Tuning a nanobody against a UPF0102 protein

The site on UPF0102 protein A3J85_06385, from Desulfobacteraceae, posed a mixed chemical problem. It centred on a helix that displayed greasy side chains among polar and basic ones, with loops on either side. A binder had to cover that surface while paying for the water it stripped from the polar groups. The binder here was a 125-residue nanobody. All structures and binding effects below were computed, not measured.

Target sequence: MPDDRKFLGREGESAALEFLQTHGFKILETNFRTRAAEIDMIAKDHETLCFIEVKTRRSIKKGLPKESVTPSKQHKIILGASFYLKKHRLLESRIRFDVIEVFEKEGRFEFNLIKNAFQAG

Starting nanobody: QVQLQESGGGLVQPGGSLRLSCAASGLTSDIVAMGWFRQAPGKEREFVAMIIWLGNFTDYADSVKGRFTISRDNGKNTVYLQMDSLKPEDTAVYYCAALLVDDDDLDSDDVKTSWGQGTQVTVSS

The predicted pose of the binder on its target:
């Protein structure tokens, strides 16, 4: 099955990055990858270190259910966060796991930021 | 280097229980997760369960959910796999694994895995 992420890939991620910046996030890293995990964006929302999953979708009318991050994907993001925190000696940081949904609608991007979409533990 | 010492394997009847243990020693401060994999004869090694230090997040293969429980000692680098309601298809060599951050490399993609020697679990009547 084709993944909407492939279709909207770099343009959707770039748009999400700009959206977050205009909403007070300081972007620290994009596309953080290890052999076991990947995180789309790592950013600060004030004092909170956020590990952010970007989900891109085709244009969808208002009222459709938000798509949650699967347990398998949560595992990979939490593992990636663990590596990042350890590597950068940030184990004492206040952290959060967010999802930003990106919708393409008639050549424009719309966004839904879901703060604290899931938790480690 | 991290060394892993497994114990708890053996022979058990279907429906029975076993508890596997894995103790990590050496340079354990770099560990971010530990878990269990298994390999049955003629099959590839497959994931069973993992516990991530961050938040003690646990994850399981679908085939063992509800029957197996992974846990960790507080303040120690020992993990356990409680295996209940064992079935013949659980027969395999069970390997402990530890995932480590490689502090010596600048490449953020580097992940090191340490493996135990394996312990045999046989479920047979």
């Amino acid at each position: 099955m084709p993944d909407d992420r492939k279709f909207l890939g770099r343009e959707g991620e770039s748009a999400a990055l700009e959206f977050l910046q205009t909403h007070g996030f300081k972007i620290l890293e994009t596309n953080f990858r290890t052999r076991a995990a990947e995180i789309d964006m790592i950013a600060k929302d004030h004092e909170t270190l956020c590990f952010i999953e970007v989900k891109t979708r085709r244009s969808i009318k208002k009222g459709l259910p938000k798509e949650s991050v699967t347990p398998s994907k949560q595992h990979k993001i939490i593992l990636g966060a663990s590596f990042y925190l350890k590597k950068h000696r940030l184990l004492e940081s206040r952290i959060r796991f967010d999802v930003i949904e990106v919708f393409e609608k008639e050549g424009r991007f719309e966004f839904n930021l879901i703060k604290n979409a899931f938790q480690a533990g | 280097q991290v060394q892993l010492q497994e114990s708890g394997g053996g022979l058990v009847q279907p429906g029975g229980s076993l508890r596997l243990s894995c103790a990590a020693s050496g340079l354990t401060s770099d560990i971010v997760a530990m878990g269990w994999f298994r390999q049955a004869p003629g099959k590839e090694r497959e994931f069973v369960a993992m516990i991530i230090w961050l938040g003690n997040f646990t994850d399981y293969a679908d085939s063992v959910k509800g029957r197996f429980t992974i846990s960790r000692d507080n303040g120690k680098n020992t993990v356990y796999l409680q295996m209940d309601s064992l079935k013949p298809e659980d027969t395999a060599v069970y390997y402990c694994a530890a995932l480590l951050v490689d502090d010596d490399d600048l490449d953020s993609d580097d992940v090191k895995t340490s493996w135990g020697q394996g312990t045999q679990v046989t479920v047979s009547s």

Residues were numbered sequentially along each chain, without an antibody numbering scheme. In the starting model, the nanobody's CDR1 met target Ser82, Phe83 and Lys86, while CDR2 covered target His75, Ile78 and Leu79. CDR3 reached from that helix across to target Thr34 and Arg35. Each candidate was one substitution in the current lead, which at first was the starting nanobody.

The predicted binding outlook for Gly55Asn was negative. Gly55, in CDR2, had only grazed Ala120 and Gly121 at the end of the target chain, and with asparagine there the complex could not be modelled reliably. Glycine fits tight spaces and adopts backbone angles that strain most residues, so either property might have mattered. The substitution was dropped.

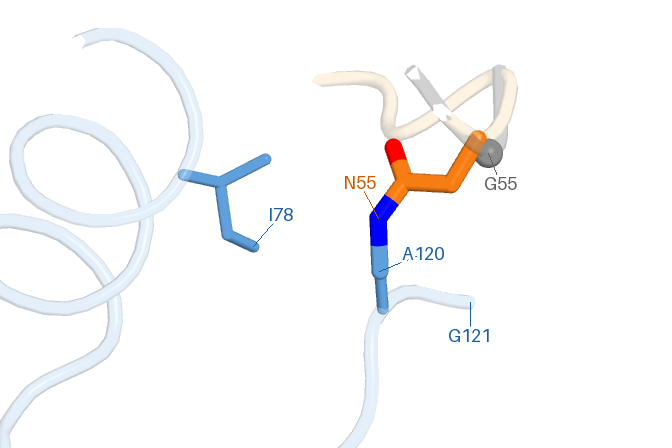
Gly55Asn near target Ile78, Ala120 and Gly121, with the old residue in gray, the new side chain in orange and target residues in blue. In every panel, a dashed line is a polar contact in that particular model; some don't hold up in repeat predictions, and the text doesn't count them.

Gly55Asp was flagged for a large predicted loss of affinity. Once more, glycine's faint contact with target Ala120 and Gly121 gave way to a model too uncertain to read. A carboxylate near the target's C-terminus might have added repulsion to the cost of losing glycine, although there was no dependable structure to check that against. Glycine stayed.

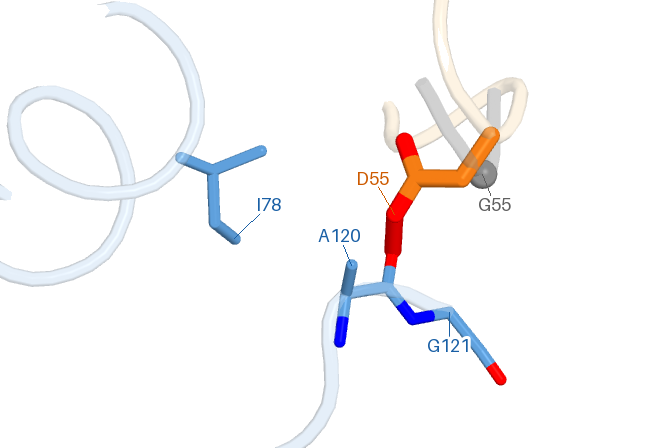
Gly55Asp with target Ile78, Ala120 and Gly121.

With Val111Thr in CDR3, computed binding stayed about where it was. Valine had rested against target Thr34 and Phe83 and made a backbone hydrogen bond to target Arg35. Threonine, similar in shape but with a hydroxyl replacing a methyl, kept only the Phe83 contact. The thinner contacts did not explain the even result, and the current lead was unchanged.

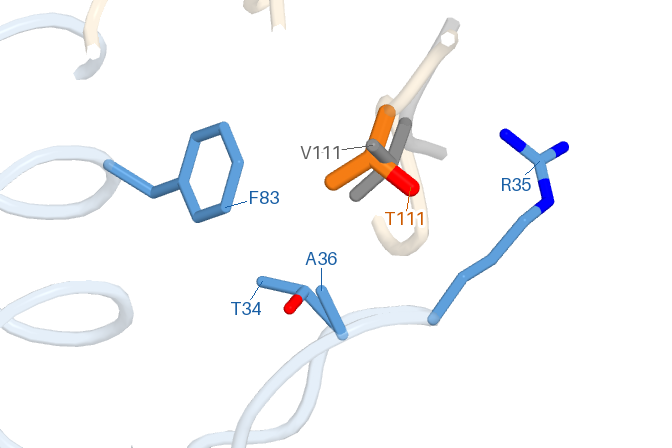
Val111Thr with target Thr34, Arg35, Ala36 and Phe83.

Introducing Asp110Gly raised predicted binding. This CDR3 aspartate had only brushed target Arg35, without forming a salt bridge, and glycine just as lightly brushed target Phe83. Neither contact accounted for the gain. Perhaps glycine let the loop settle more comfortably, or removed a charge that was losing water without gaining a partner. This candidate became the current lead.

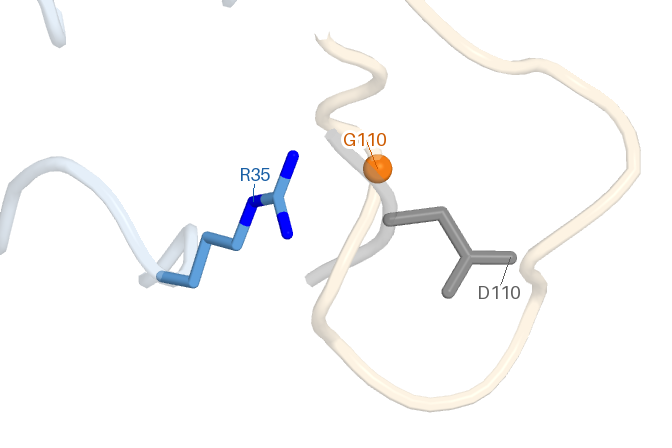
Asp110Gly with target Arg35.

For Gly55Thr, the computed outlook was unfavorable. Where glycine had skimmed the target's last residues, threonine pressed against target Ile78 and Ala120. Next door, however, binder Leu54 lost its hold on target Ile78, Ala81 and Ile95. The branched side chain seemed to have gained its own contacts at the expense of a well-seated leucine, and it was not kept.

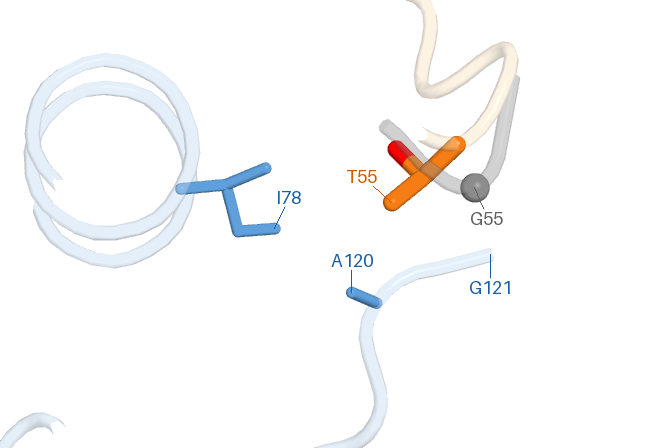
Gly55Thr with target Ile78, Ala120 and Gly121.

Ile52Leu drew a flag for lower predicted affinity. Both isomers, at this CDR2 position, lay against target Ile78 and Leu79. The candidate even added contacts from binder Phe57 to target Ala120 and from binder Val101 to target Lys87, so the contacts alone did not explain the loss. Moving the branch one carbon outward may have spoiled the fit against the helix. Isoleucine was retained.

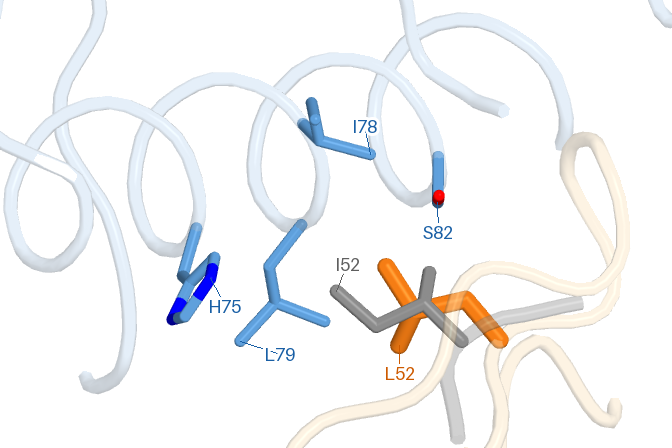
Ile52Leu with target His75, Ile78, Leu79 and Ser82.

When Thr113Tyr was made in CDR3, modelled binding held roughly steady. Threonine's hydrogen bond to target Arg35 was replaced by a glancing contact with target Ala36, and binder Asp59 lost its hydrogen bond to target His75. Exposed hydrogen bonds often contribute little because water can replace them, which may have applied here. The current lead kept threonine.

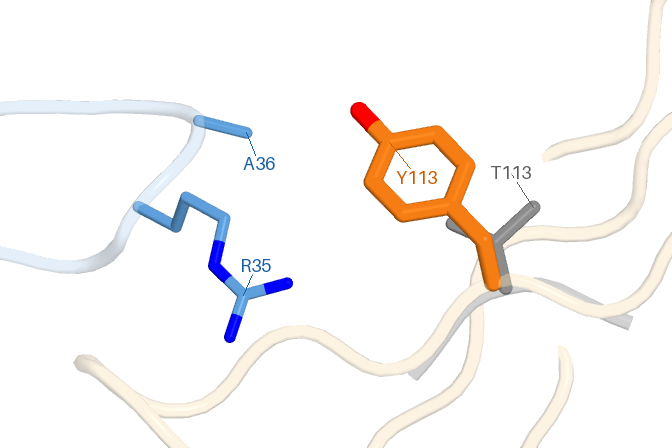
Thr113Tyr with target Arg35 and Ala36.

Introducing Phe57Ser strengthened predicted binding. The CDR2 phenylalanine had leaned on target His75 and Ile78, whereas serine touched only Ile78, and the hydrogen bond from binder Asp59 to His75 disappeared. Those losses offered no direct reason for a gain. One possibility was that the ring had crowded this end of the helix, where a small polar group sat more easily. Ser57 joined Gly110 in the current lead.

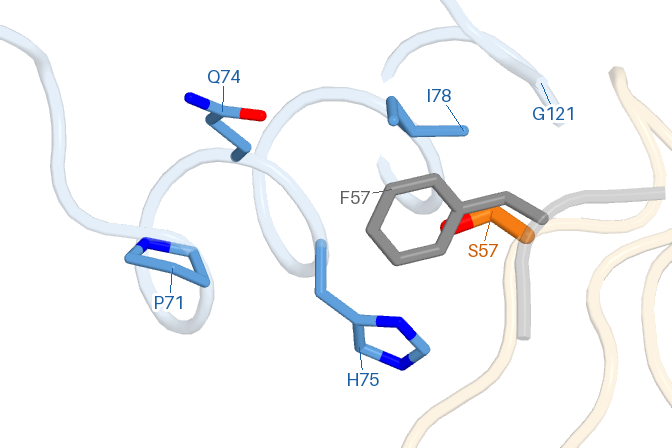
Phe57Ser with target Pro71, Gln74, His75, Ile78 and Gly121.

The predicted outlook for Gly55Ser was strongly negative. Serine made firmer contact with target Ala120 than glycine had, but binder Leu54 again came away from target Ile78, Ala81 and Ile95, as it had with threonine. Since even this small side chain fared badly, the likeliest reading was that the CDR2 turn depended on glycine to position Leu54. The candidate was discarded.

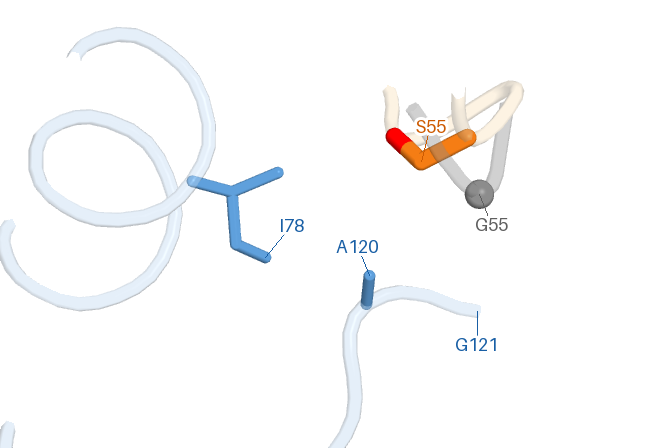
Gly55Ser with target Ile78, Ala120 and Gly121.

Asp30Leu was flagged for a steep fall in predicted affinity. The CDR1 aspartate had been at the very edge of contact with target Lys86, and the leucine version gave no trustworthy binding geometry. Aspartate might have supplied longer-range attraction to the lysine or supported the shape of CDR1, but so slight a contact left the cause open. Asp30 remained.

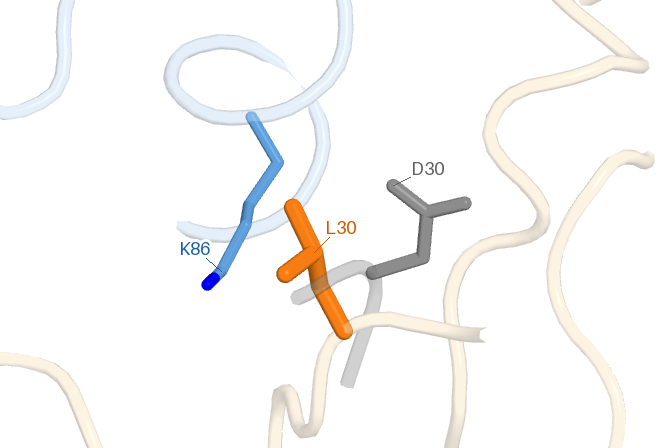
Asp30Leu with target Lys86.

With Val111Met in place, expected binding stayed put. Methionine reproduced valine's packing against target Thr34, Arg35 and Phe83, along with the backbone hydrogen bond to Arg35. Nearby, binder Asp109 gained contact with Thr34, a hydrogen bond to the Arg35 backbone and a salt bridge to its side chain, yet these brought no clear benefit. Together with the threonine result, this suggested a fairly tolerant position. Valine was kept.

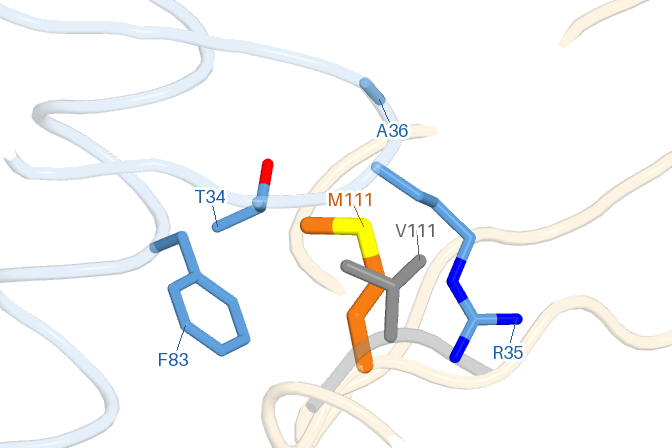
Val111Met with target Thr34, Arg35, Ala36 and Phe83.

Introducing Ser29Asp left predicted binding essentially intact. This CDR1 residue hydrogen-bonded to target Lys86 through the backbone both before and after, which probably explained why the side chain mattered little. The added negative charge formed no salt bridge with the lysine, and the substitution was not carried forward.

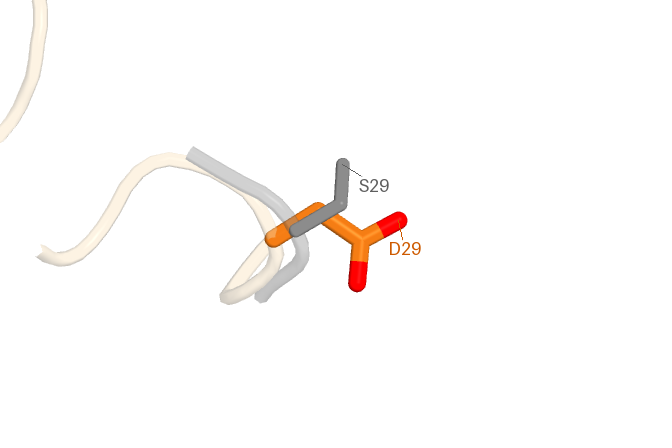
Ser29Asp, with no target residue close enough to be drawn.

The computed outlook for Leu100Glu was neutral. Leucine and glutamate each made only marginal contact with target Phe83, and elsewhere binder Leu54 slipped off target Ala81. Burying a charge in place of a leucine is normally costly, so this CDR3 side chain probably pointed away from the interface. The current lead stood.

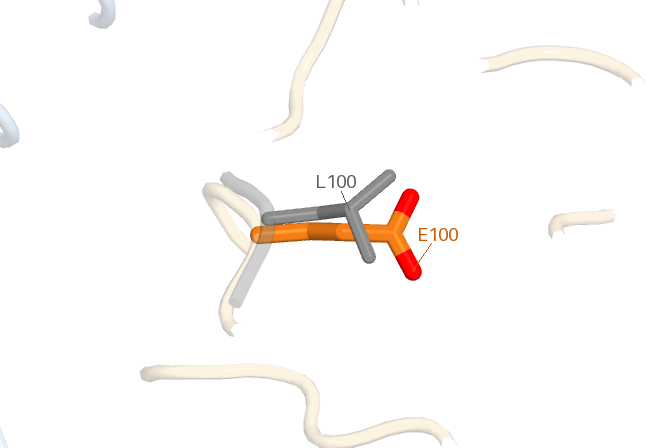
Leu100Glu, with no target residue near enough to show.

Leu99Asp raised a flag for a major loss of computed affinity. Leu99, also in CDR3, had packed against target Leu79, while aspartate lay against target Phe83 instead. Binder Thr58 gained a backbone hydrogen bond to target His75 and binder Asp109 reached target Thr34, but these did not compensate. The probable cost was breaking a hydrophobic pairing and placing a carboxylate on a nonpolar surface. Leucine stayed.

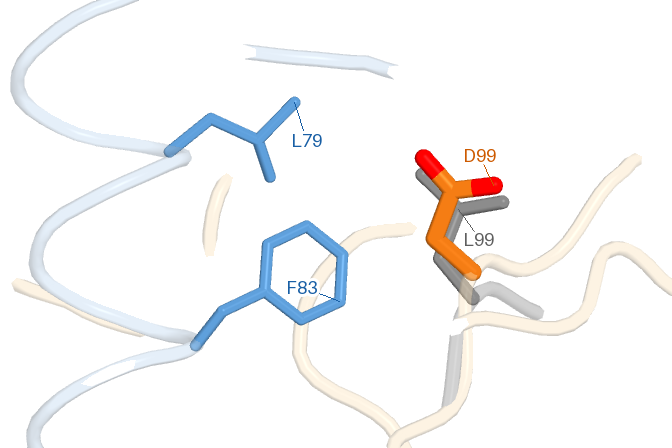
Leu99Asp with target Leu79 and Phe83.

When Met50Asp was made in CDR2, predicted binding went up. Methionine had scarcely reached target His75 in the current lead, whereas aspartate sat against it and formed a hydrogen bond. Binder Ser57 also gained a hydrogen bond to His75, and binder Asp109 gained one to the backbone of target Arg35, although binder Leu54 lost contact with target Ala81 and Leu85. A carboxylate is a natural acceptor for an imidazole NH, so better polar pairing around the histidine plausibly drove the gain. Asp50 was added to the current lead.

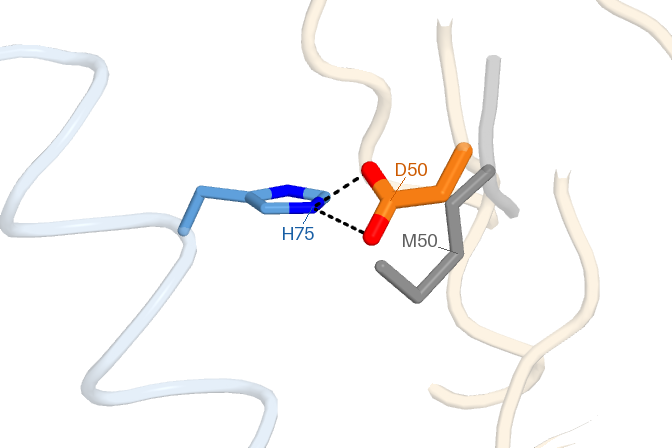
Met50Asp with target His75.

Introducing Asp50Trp lowered predicted binding sharply. Tryptophan gave up aspartate's hydrogen bond and packing with target His75 and lay against target Leu79, while binder Leu54 regained target Ala81. The extra hydrophobic contact apparently could not replace the histidine's polar partner, and the bulky indole may also have been hard to accommodate. Aspartate was retained.

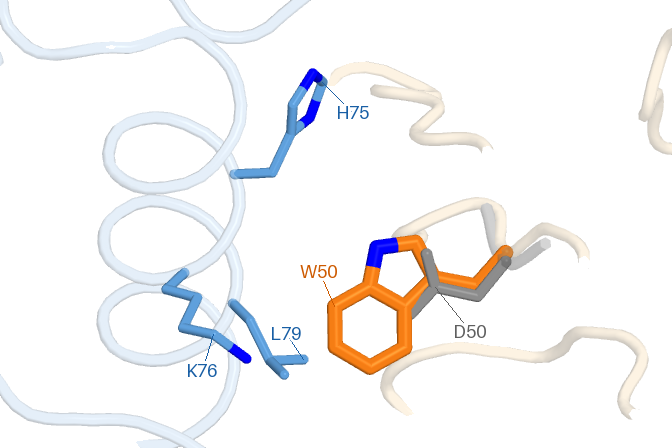
Asp50Trp with target His75, Lys76 and Leu79.

For Leu100Tyr, the predicted outlook was little changed. Tyrosine, like leucine, only grazed target Phe83, and binder Val111 lost its packing against target Arg35 at no evident cost. Aliphatic, acidic and aromatic side chains had all performed similarly here, as would be expected of a position facing mostly solvent. The substitution was not adopted.

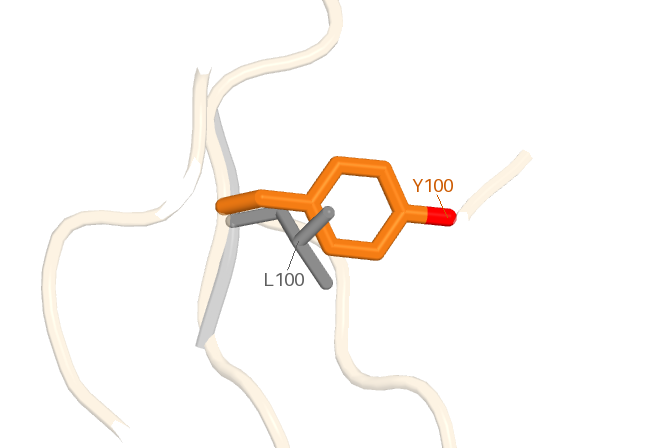
Leu100Tyr, with no target residue within drawing range.

The best design overall carried Met50Asp, Phe57Ser and Asp110Gly. It was predicted to bind far better than the starting nanobody, and its interface was modelled with confidence.

Final nanobody: QVQLQESGGGLVQPGGSLRLSCAASGLTSDIVAMGWFRQAPGKEREFVADIIWLGNSTDYADSVKGRFTISRDNGKNTVYLQMDSLKPEDTAVYYCAALLVDDDDLDSDGVKTSWGQGTQVTVSS

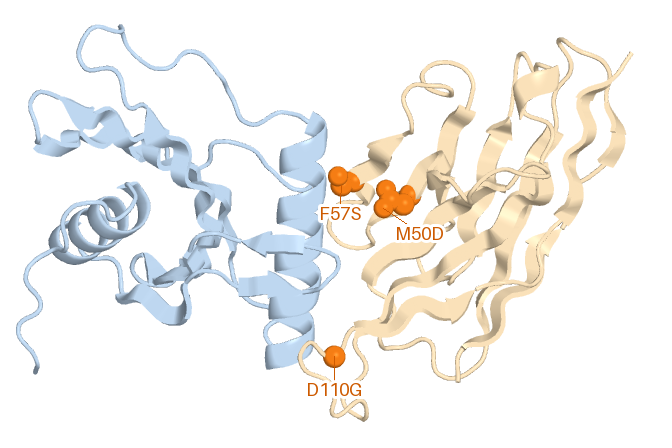
The whole final complex, with the target in pale blue, the nanobody in pale orange and the Met50Asp, Phe57Ser and Asp110Gly substitutions as orange spheres.

Taken together, the predictions favored a binder that was hydrophobic over the middle of the target helix and polar around target His75. Binder Ile52, Leu54 and Leu99 covered target Ile78, Leu79 and Ile95, with isoleucine preferred over leucine at position 52. Binder Val32 and Val101 covered target Phe83 and Lys86, although neither was varied. At His75, the favored partners were a short acidic side chain at binder position 50 and a small hydroxyl-bearing one at 57. Binder Asp109 and Val111 held target Thr34 and Arg35, with glycine preferred over aspartate between them.

The predictions also favored keeping binder Gly55 and Asp30, even though both hardly touched the target, while positions 29, 100, 111 and 113 tolerated the substitutions tried without benefiting. The changes they argued against were a side chain at binder position 55, a hydrophobic replacement for Asp30, a carboxylate in place of Leu99, and a bulky aromatic at position 50 that cost the target histidine its acidic partner.